Scientist: The target is a bacterial methylated-DNA--protein-cysteine methyltransferase: MQLAFTEMDTPVGVLKLVAHDHALVAVMWDNEDHKRVRLANLVRQDDHPILLKTQQQLQDYFSGQRQQFDVPLDFEGTEFQKKVWQALLSIPFGETRSYKQIAEQVGSVNAMRAVGAANGKNPISIIAPCHRVVGASGKLVGFAGGLDNKAILLKLESSTSKF

The starting design is a 66-residue minibinder: SLKQLKAEVQDILDEIYAKIYTRIIDYLLYLKKEGIIDKVDEMEVNKILDKPFNKILDEIIEILKQ

The two are predicted to dock like this:
């Protein structure tokens, strides 16, 4: 399957946006572990309609003008992974959830650690807001984009942030 | 506080768990793709791994109480 990609500069580094004809399939970090989200046959297409829409919405998000996204998404993964990633979409801008709360939401309360693993495998970063999930201590823990970037995203979303 | 220390130890163990679990699931998915197994049961893998990790957490907490 041939996938289109583009890149954009953001406050959290260069993001790689990946789409097929009808939906966004990935938002990847600059220093990404290439094994975290495995994609092949990427062709740069900066004028792809889904990528342009995503780029505009991410620009609006980082400028503080957008709190919700309305780009079609296509998650590739196991059924459990997709349940977790779908649950991330329910976390409002400016809020956080624990891994336990997500496990309860997906009906798998005893799978908190597996939820954490699925959260780390989220292929569509920021738009499926894996950065809004926090550990038991309330401190920032494990994040594919790095803890500095997680802190930037959460600060942007805080009601005390004036970006 | 002991509550905060327990939560921090839990976060450390959960990070390590995630690496182990992910490697196992990726390998099982590879075996399914090759036709060697028919399905991958993520919840059963979680069940198998969760018990020893909870035991490790409990024992570390006992050390912290000293």

Where do they meet?

Colleague: Two binder helices lie across a site that includes the target's Thr78 and Phe80, a helix bearing Arg113, Ala114, Ala117 and Lys121, and a loop from Gly135 to Gly142. Here, residues numbered above 66 are the target's and the rest are the binder's. Nothing is measured at the bench, so all structures and effects on binding are computed predictions. Each design is built on, and compared with, the best so far, called the reference.

Scientist: What comes of aspartate 14 to glycine, tyrosine 17 to asparagine and phenylalanine 53 to valine?

Colleague: Asp14 forms a salt bridge with the target's Arg113, Tyr17 rests against that arginine, and Phe53 grazes it. The design ranks far worse. No reliable placement emerges, perhaps because Arg113 loses partners while glycine destabilizes the helix.

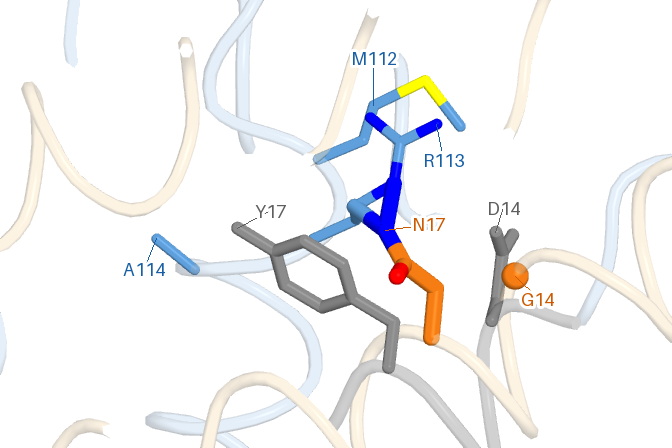
Tyrosine 17 to asparagine and aspartate 14 to glycine near Arg113, with old side chains gray, new ones orange and target residues blue. Throughout, dashed lines are the polar contacts of just the one model drawn; only those that persist from model to model count as bonds in the text.

Scientist: And glutamine 4 to serine with glutamate 42 to arginine?

Colleague: Gln4 brushes Ser137 and Lys139, while Glu42 hydrogen-bonds to Thr78 and lies against Phe80. Predicted binding is sharply reduced. The pose is uncertain, but arginine probably cannot replace glutamate as a hydrogen-bond acceptor.

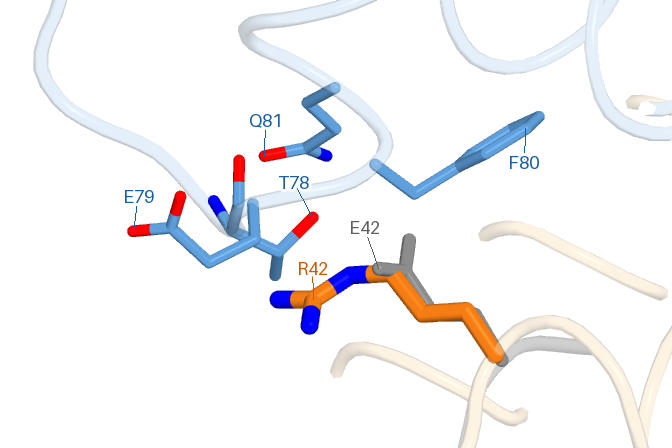
Glutamate 42 to arginine, overlaid on the earlier pose, near Thr78 and Phe80.

Scientist: What about glutamate 42 to lysine and methionine 43 to glycine?

Colleague: Beside Glu42's bond to Thr78, Met43 sits against Phe80 and Ala111. This pair badly underperforms in silico. With no dependable pose, I can only infer that a hydrogen bond and nonpolar packing are both lost.

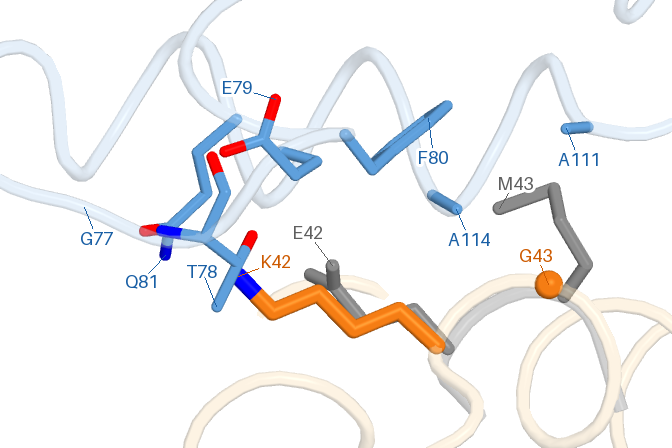
Glutamate 42 to lysine and methionine 43 to glycine, overlaid on the earlier pose, near Thr78, Phe80 and Ala111.

Scientist: Suppose it is glutamate 42 to methionine and methionine 43 to valine?

Colleague: Both original residues touch Phe80. The design ranks far worse and has no settled position on the target. Hydrophobicity alone seems insufficient: methionine lacks the carboxylate, and valine has less reach than the residue it replaces.

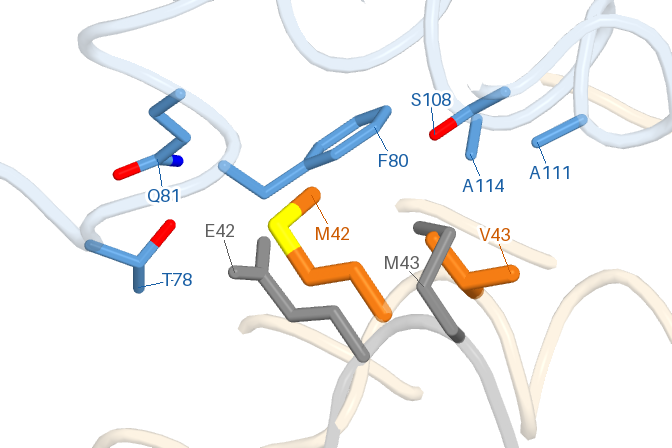
Glutamate 42 to methionine and methionine 43 to valine near Thr78, Phe80 and Ala111.

Scientist: How about threonine 22 to asparagine and asparagine 54 to aspartate?

Colleague: Thr22 leans on Lys121, and Asn54 hydrogen-bonds to Arg113. Predicted binding is improved, and this becomes the reference. Asn22 keeps the Lys121 contact, meets Ala117 and hydrogen-bonds to its backbone, while Asp54 forms a salt bridge with Arg113. The amide's extra reach, the new charge pair or both could explain the gain.

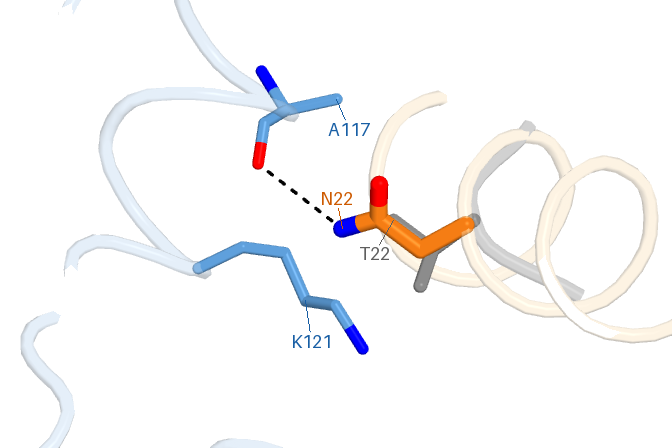
Threonine 22 to asparagine near Ala117 and Lys121.

Scientist: What do glutamine 10 to glutamate and tyrosine 21 to phenylalanine do?

Colleague: Gln10 skims Met112 and Ala136, and Tyr21 covers Ala114 and Ala117. Predicted binding is essentially unchanged, so the reference stays. Both new residues keep the old contacts, suggesting that the ring at position 21 does its work without needing the hydroxyl.

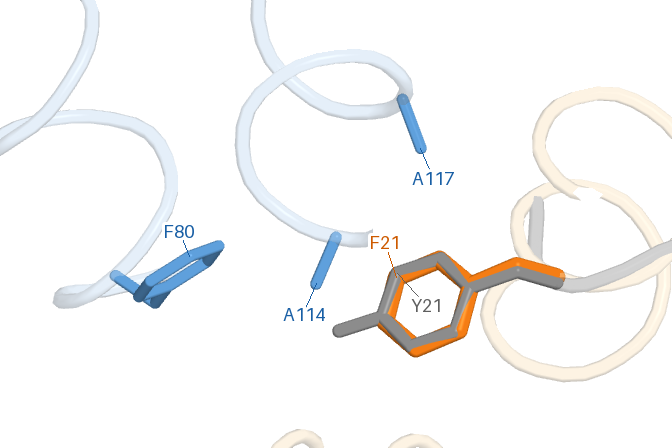
Tyrosine 21 to phenylalanine near Phe80, Ala114 and Ala117.

Scientist: And asparagine 22 to glutamate, glutamate 42 to methionine and phenylalanine 53 to tyrosine?

Colleague: Asn22 bonds to the Ala117 backbone, Glu42 bonds to Thr78, and Phe53 now rests on Arg113. Together the substitutions are predicted to diminish binding greatly. The binder cannot be placed with confidence, though the loss of those hydrogen bonds is a plausible cause.

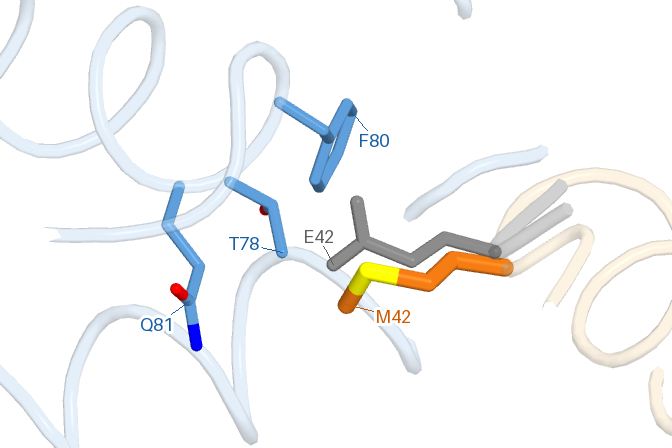
Glutamate 42 to methionine near Thr78, Phe80 and Gln81.

Scientist: What about alanine 7 to histidine, glutamate 8 to arginine and asparagine 22 to tyrosine?

Colleague: Ala7 nestles against Ala136 and Ser137, Glu8 pairs with Lys139, and Asn22 bonds to Ala117. The design ranks far worse. Tyr22 gains contacts, including a bond to the Ala118 backbone, but His7 loses Ala136, Arg8 has no lasting partner, and Gln4 and Asp11 lose their bonds to the Ser137 backbone. A loosened hold on the loop probably outweighs anything the tyrosine adds.

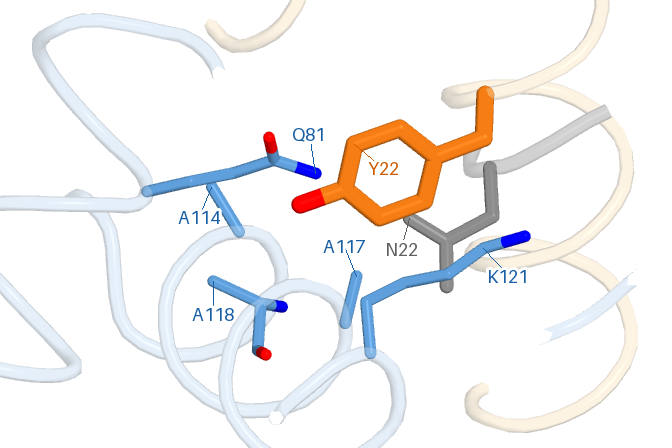
Asparagine 22 to tyrosine near Gln81, Ala117, Ala118 and Lys121.

Scientist: How does glutamate 8 to lysine fare with asparagine 22 to lysine?

Colleague: Glu8 pairs with Lys139, and Asn22 touches Ala117 and Lys121. Predicted binding is greatly reduced. No clear pose results, but each substitution puts positive charge near a target lysine, so repulsion is a likely reason.

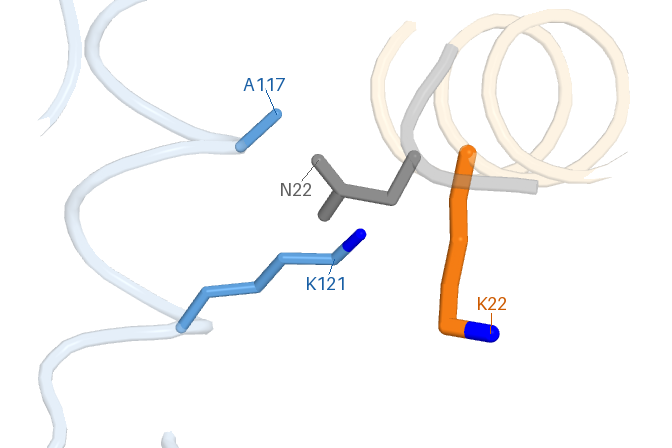
Asparagine 22 to lysine near Ala117 and Lys121.

Scientist: And glutamate 15 to leucine, asparagine 22 to threonine and leucine 64 to isoleucine?

Colleague: Glu15 only just reaches Gly142, Asn22 bonds to Ala117, and Leu64 makes no consistent target contact. The design underperforms in silico. Leu15 settles against Val141 and Gly142, Ile64 stays uninvolved, and Thr22 retains only Lys121. That points to the value of Asn22's backbone bond, although the substitution is not isolated.

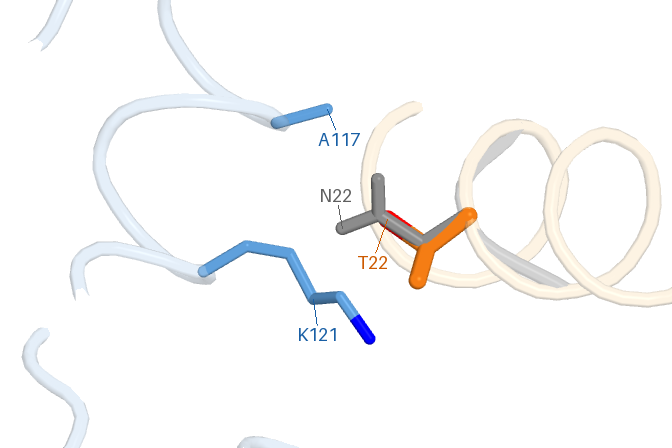
Asparagine 22 to threonine near Ala117 and Lys121.

Scientist: What comes of glutamine 10 to glutamate, aspartate 14 to serine and glutamate 15 to leucine?

Colleague: Asp14 is salt-bridged to Arg113, whereas Gln10 merely skims Met112 and Ala136, and Glu15 grazes Gly142. The combination is predicted to boost binding and becomes the reference. Glu10 now lies against Met112 and bridges to Arg113, Ser14 and Leu15 touch the target only lightly, and Tyr17 gains Ala114. Glu10 makes no such bridge in the earlier design that keeps Asp14, so serine may free the arginine for a new partner. Still, no single substitution can take the credit.

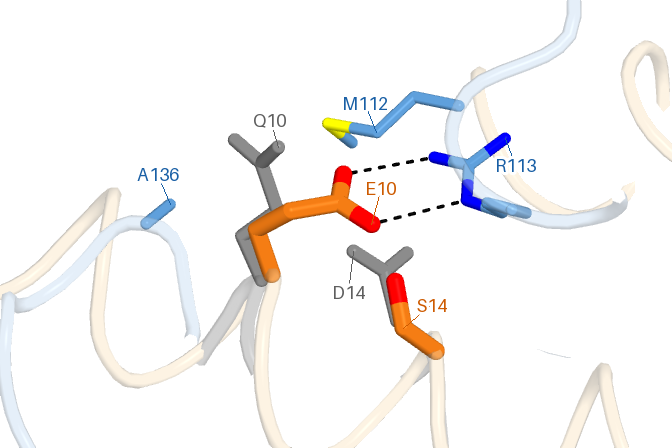
Glutamine 10 to glutamate and aspartate 14 to serine near Met112, Arg113 and Ala136.

Scientist: How about alanine 7 to threonine and tyrosine 21 to isoleucine?

Colleague: Ala7 meets Ala136 and Ser137, and Tyr21 covers Ala114 and Ala117. This ranks far worse than the new reference. Thr7 keeps the loop contacts, but Ile21 trades Ala114 for Arg113, Glu10 loses Met112 and its salt bridge, and Asp11 no longer nestles against Ala136. The branched side chains may shift how the helix sits.

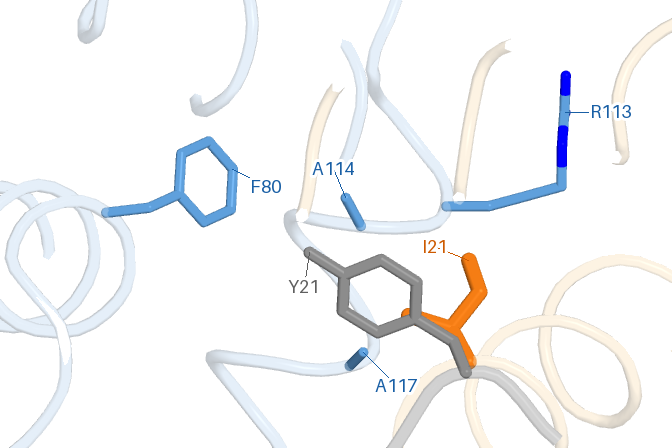
Tyrosine 21 to isoleucine near Arg113, Ala114 and Ala117.

Scientist: And tyrosine 21 to leucine with asparagine 22 to methionine?

Colleague: Tyr21 spans Ala114 and Ala117, and Asn22 spans Ala117 and Lys121. Predicted binding is strongly reduced. The replacements touch the same residues, but the backbone hydrogen bond disappears, Tyr17 loses Ala114 and Asn46 loses Ala111. Aliphatic side chains apparently cannot stand in for the ring and amide together.

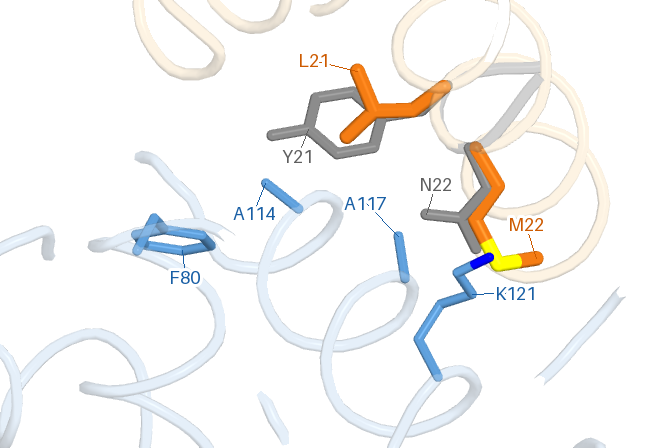
Asparagine 22 to methionine and tyrosine 21 to leucine near Ala114, Ala117 and Lys121.

Scientist: What about alanine 7 to leucine, leucine 15 to valine and asparagine 46 to threonine?

Colleague: Ala7 sits against Ala136 and Ser137, Leu15 brushes Val141 and Gly142, and Asn46 contacts Ala111 and Ala114. The design underperforms by a wide margin in silico. Leu7 keeps the loop contacts and Val15 rests on Val141, but Thr46 scarcely reaches its alanines. Asp11 also loses its packing with Ala136, and Tyr17 with Ala114. Extra bulk at position 7 or shorter reach at 46 could be responsible.

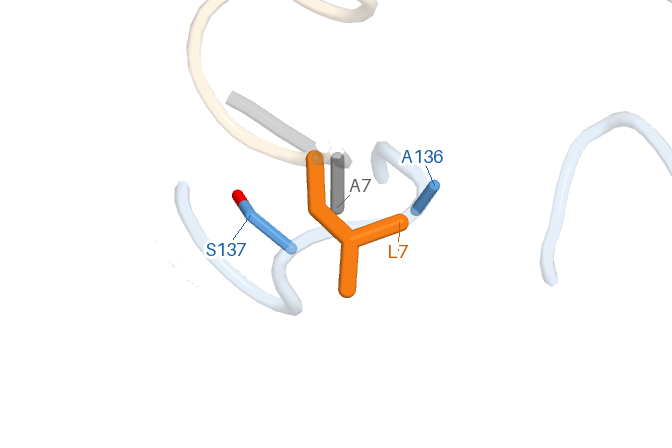
Alanine 7 to leucine near Ala136 and Ser137.

Scientist: What do glutamine 4 to asparagine, aspartate 11 to threonine and phenylalanine 53 to glutamate do?

Colleague: Gln4 bonds to the Ser137 backbone, and Phe53 grazes Arg113. Asp11 hydrogen-bonds to the backbones of Ala136 and Ser137 and to the serine's side chain. The design ranks far worse, with no trustworthy pose. A carboxylate can accept several hydrogen bonds from a loop, which threonine probably cannot reproduce.

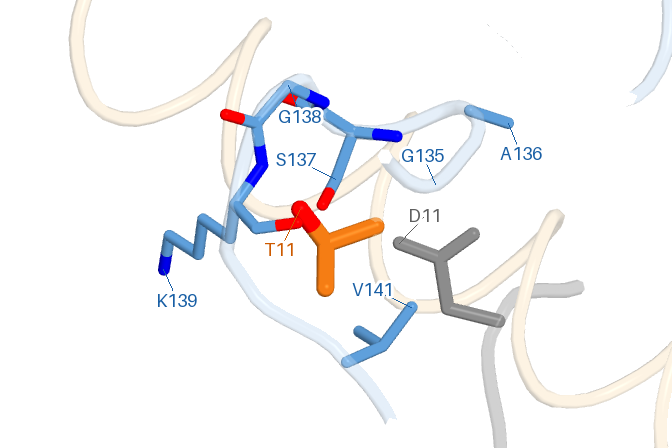
Aspartate 11 to threonine, overlaid on the earlier pose, near Gly135, Ala136, Ser137 and Val141.

Scientist: And aspartate 11 to threonine, alanine 18 to phenylalanine and glutamate 42 to threonine?

Colleague: Asp11 holds that loop, Ala18 faces Ala117, and Glu42 engages Thr78 and Phe80. These are predicted to diminish binding severely. Thr11 keeps only Val141, Thr42 touches Thr78 without a hydrogen bond, and Gln4 and Ala7 lose their loop contacts. Phe18 reaches Arg113, Gly116 and Ala117, but its added surface seems not to make up for the lost polar anchors.

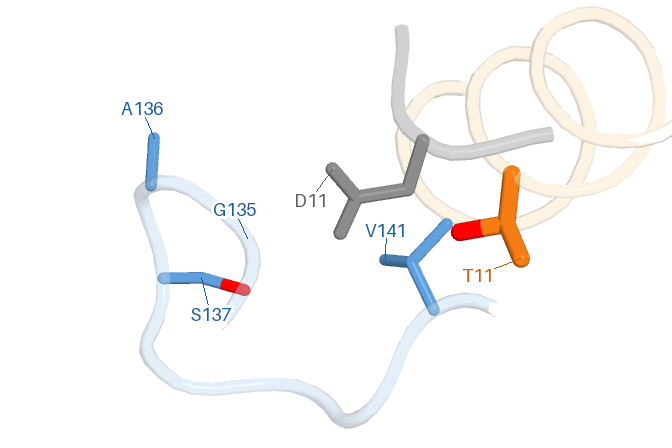
Aspartate 11 to threonine near Gly135, Ala136, Ser137 and Val141.

Scientist: How about alanine 7 to glutamine, tyrosine 21 to isoleucine and asparagine 46 to methionine?

Colleague: Ala7 meets Ala136 and Ser137, Tyr21 covers Ala114 and Ala117, and Asn46 contacts Ala111 and Ala114. Predicted binding is much reduced. Met46 preserves its contacts, but Gln7 and Ile21 hardly reach the target. Gln4's hydrogen bond, Glu8's salt bridge and Glu10's contact with Met112 also go, suggesting that the first helix is poorly seated.

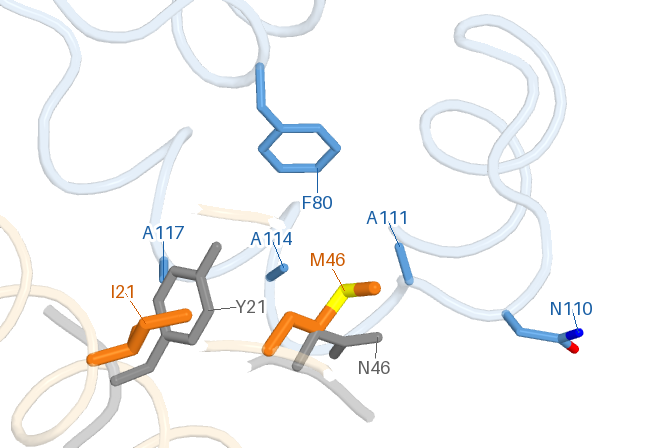
Asparagine 46 to methionine and tyrosine 21 to isoleucine near Ala111, Ala114 and Ala117.

Scientist: Which design is best overall?

Colleague: The one combining threonine 22 to asparagine and asparagine 54 to aspartate with glutamine 10 to glutamate, aspartate 14 to serine and glutamate 15 to leucine. It ranks far better than the start, and its interface is predicted with confidence.

Its sequence is: SLKQLKAEVEDILSLIYAKIYNRIIDYLLYLKKEGIIDKVDEMEVNKILDKPFDKILDEIIEILKQ

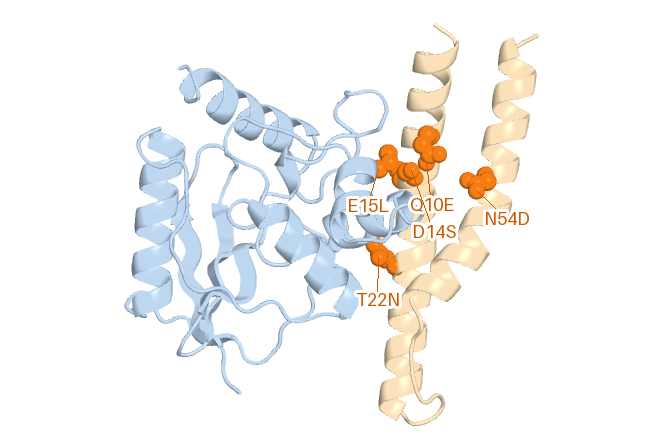
The whole final complex, with the target pale blue, the binder pale orange and side chains that differ from the start as orange spheres.

Scientist: So what does this target want from a binder?

Colleague: Since the substitutions come in groups, preferences at single positions are inferences. At the target's loop, the predictions favor Asp11 as a hydrogen-bond acceptor, supported by Gln4, a small Ala7 and an acidic Glu8 facing Lys139. Around Arg113, they favor Tyr17 and carboxylates at binder positions 10, 50 and 54, with serine at 14.

Over Ala114 and Ala117, they favor an aromatic ring at 21, either tyrosine or phenylalanine, beside Ala18 and a backbone-bonding Asn22, with Asp26 pairing with Lys121. At Thr78 and Phe80, they favor a hydrogen-bonding Glu42 among nonpolar Leu29 and Met43, with Asn46 against the nearby alanines.

The designs that rank worse add bulk at 7, put positive charge at 8, 22 or 42, make 21 aliphatic, or replace Asp11, Asn22 or Glu42. In these predictions, extra packing does not repay the loss of well-placed hydrogen bonds.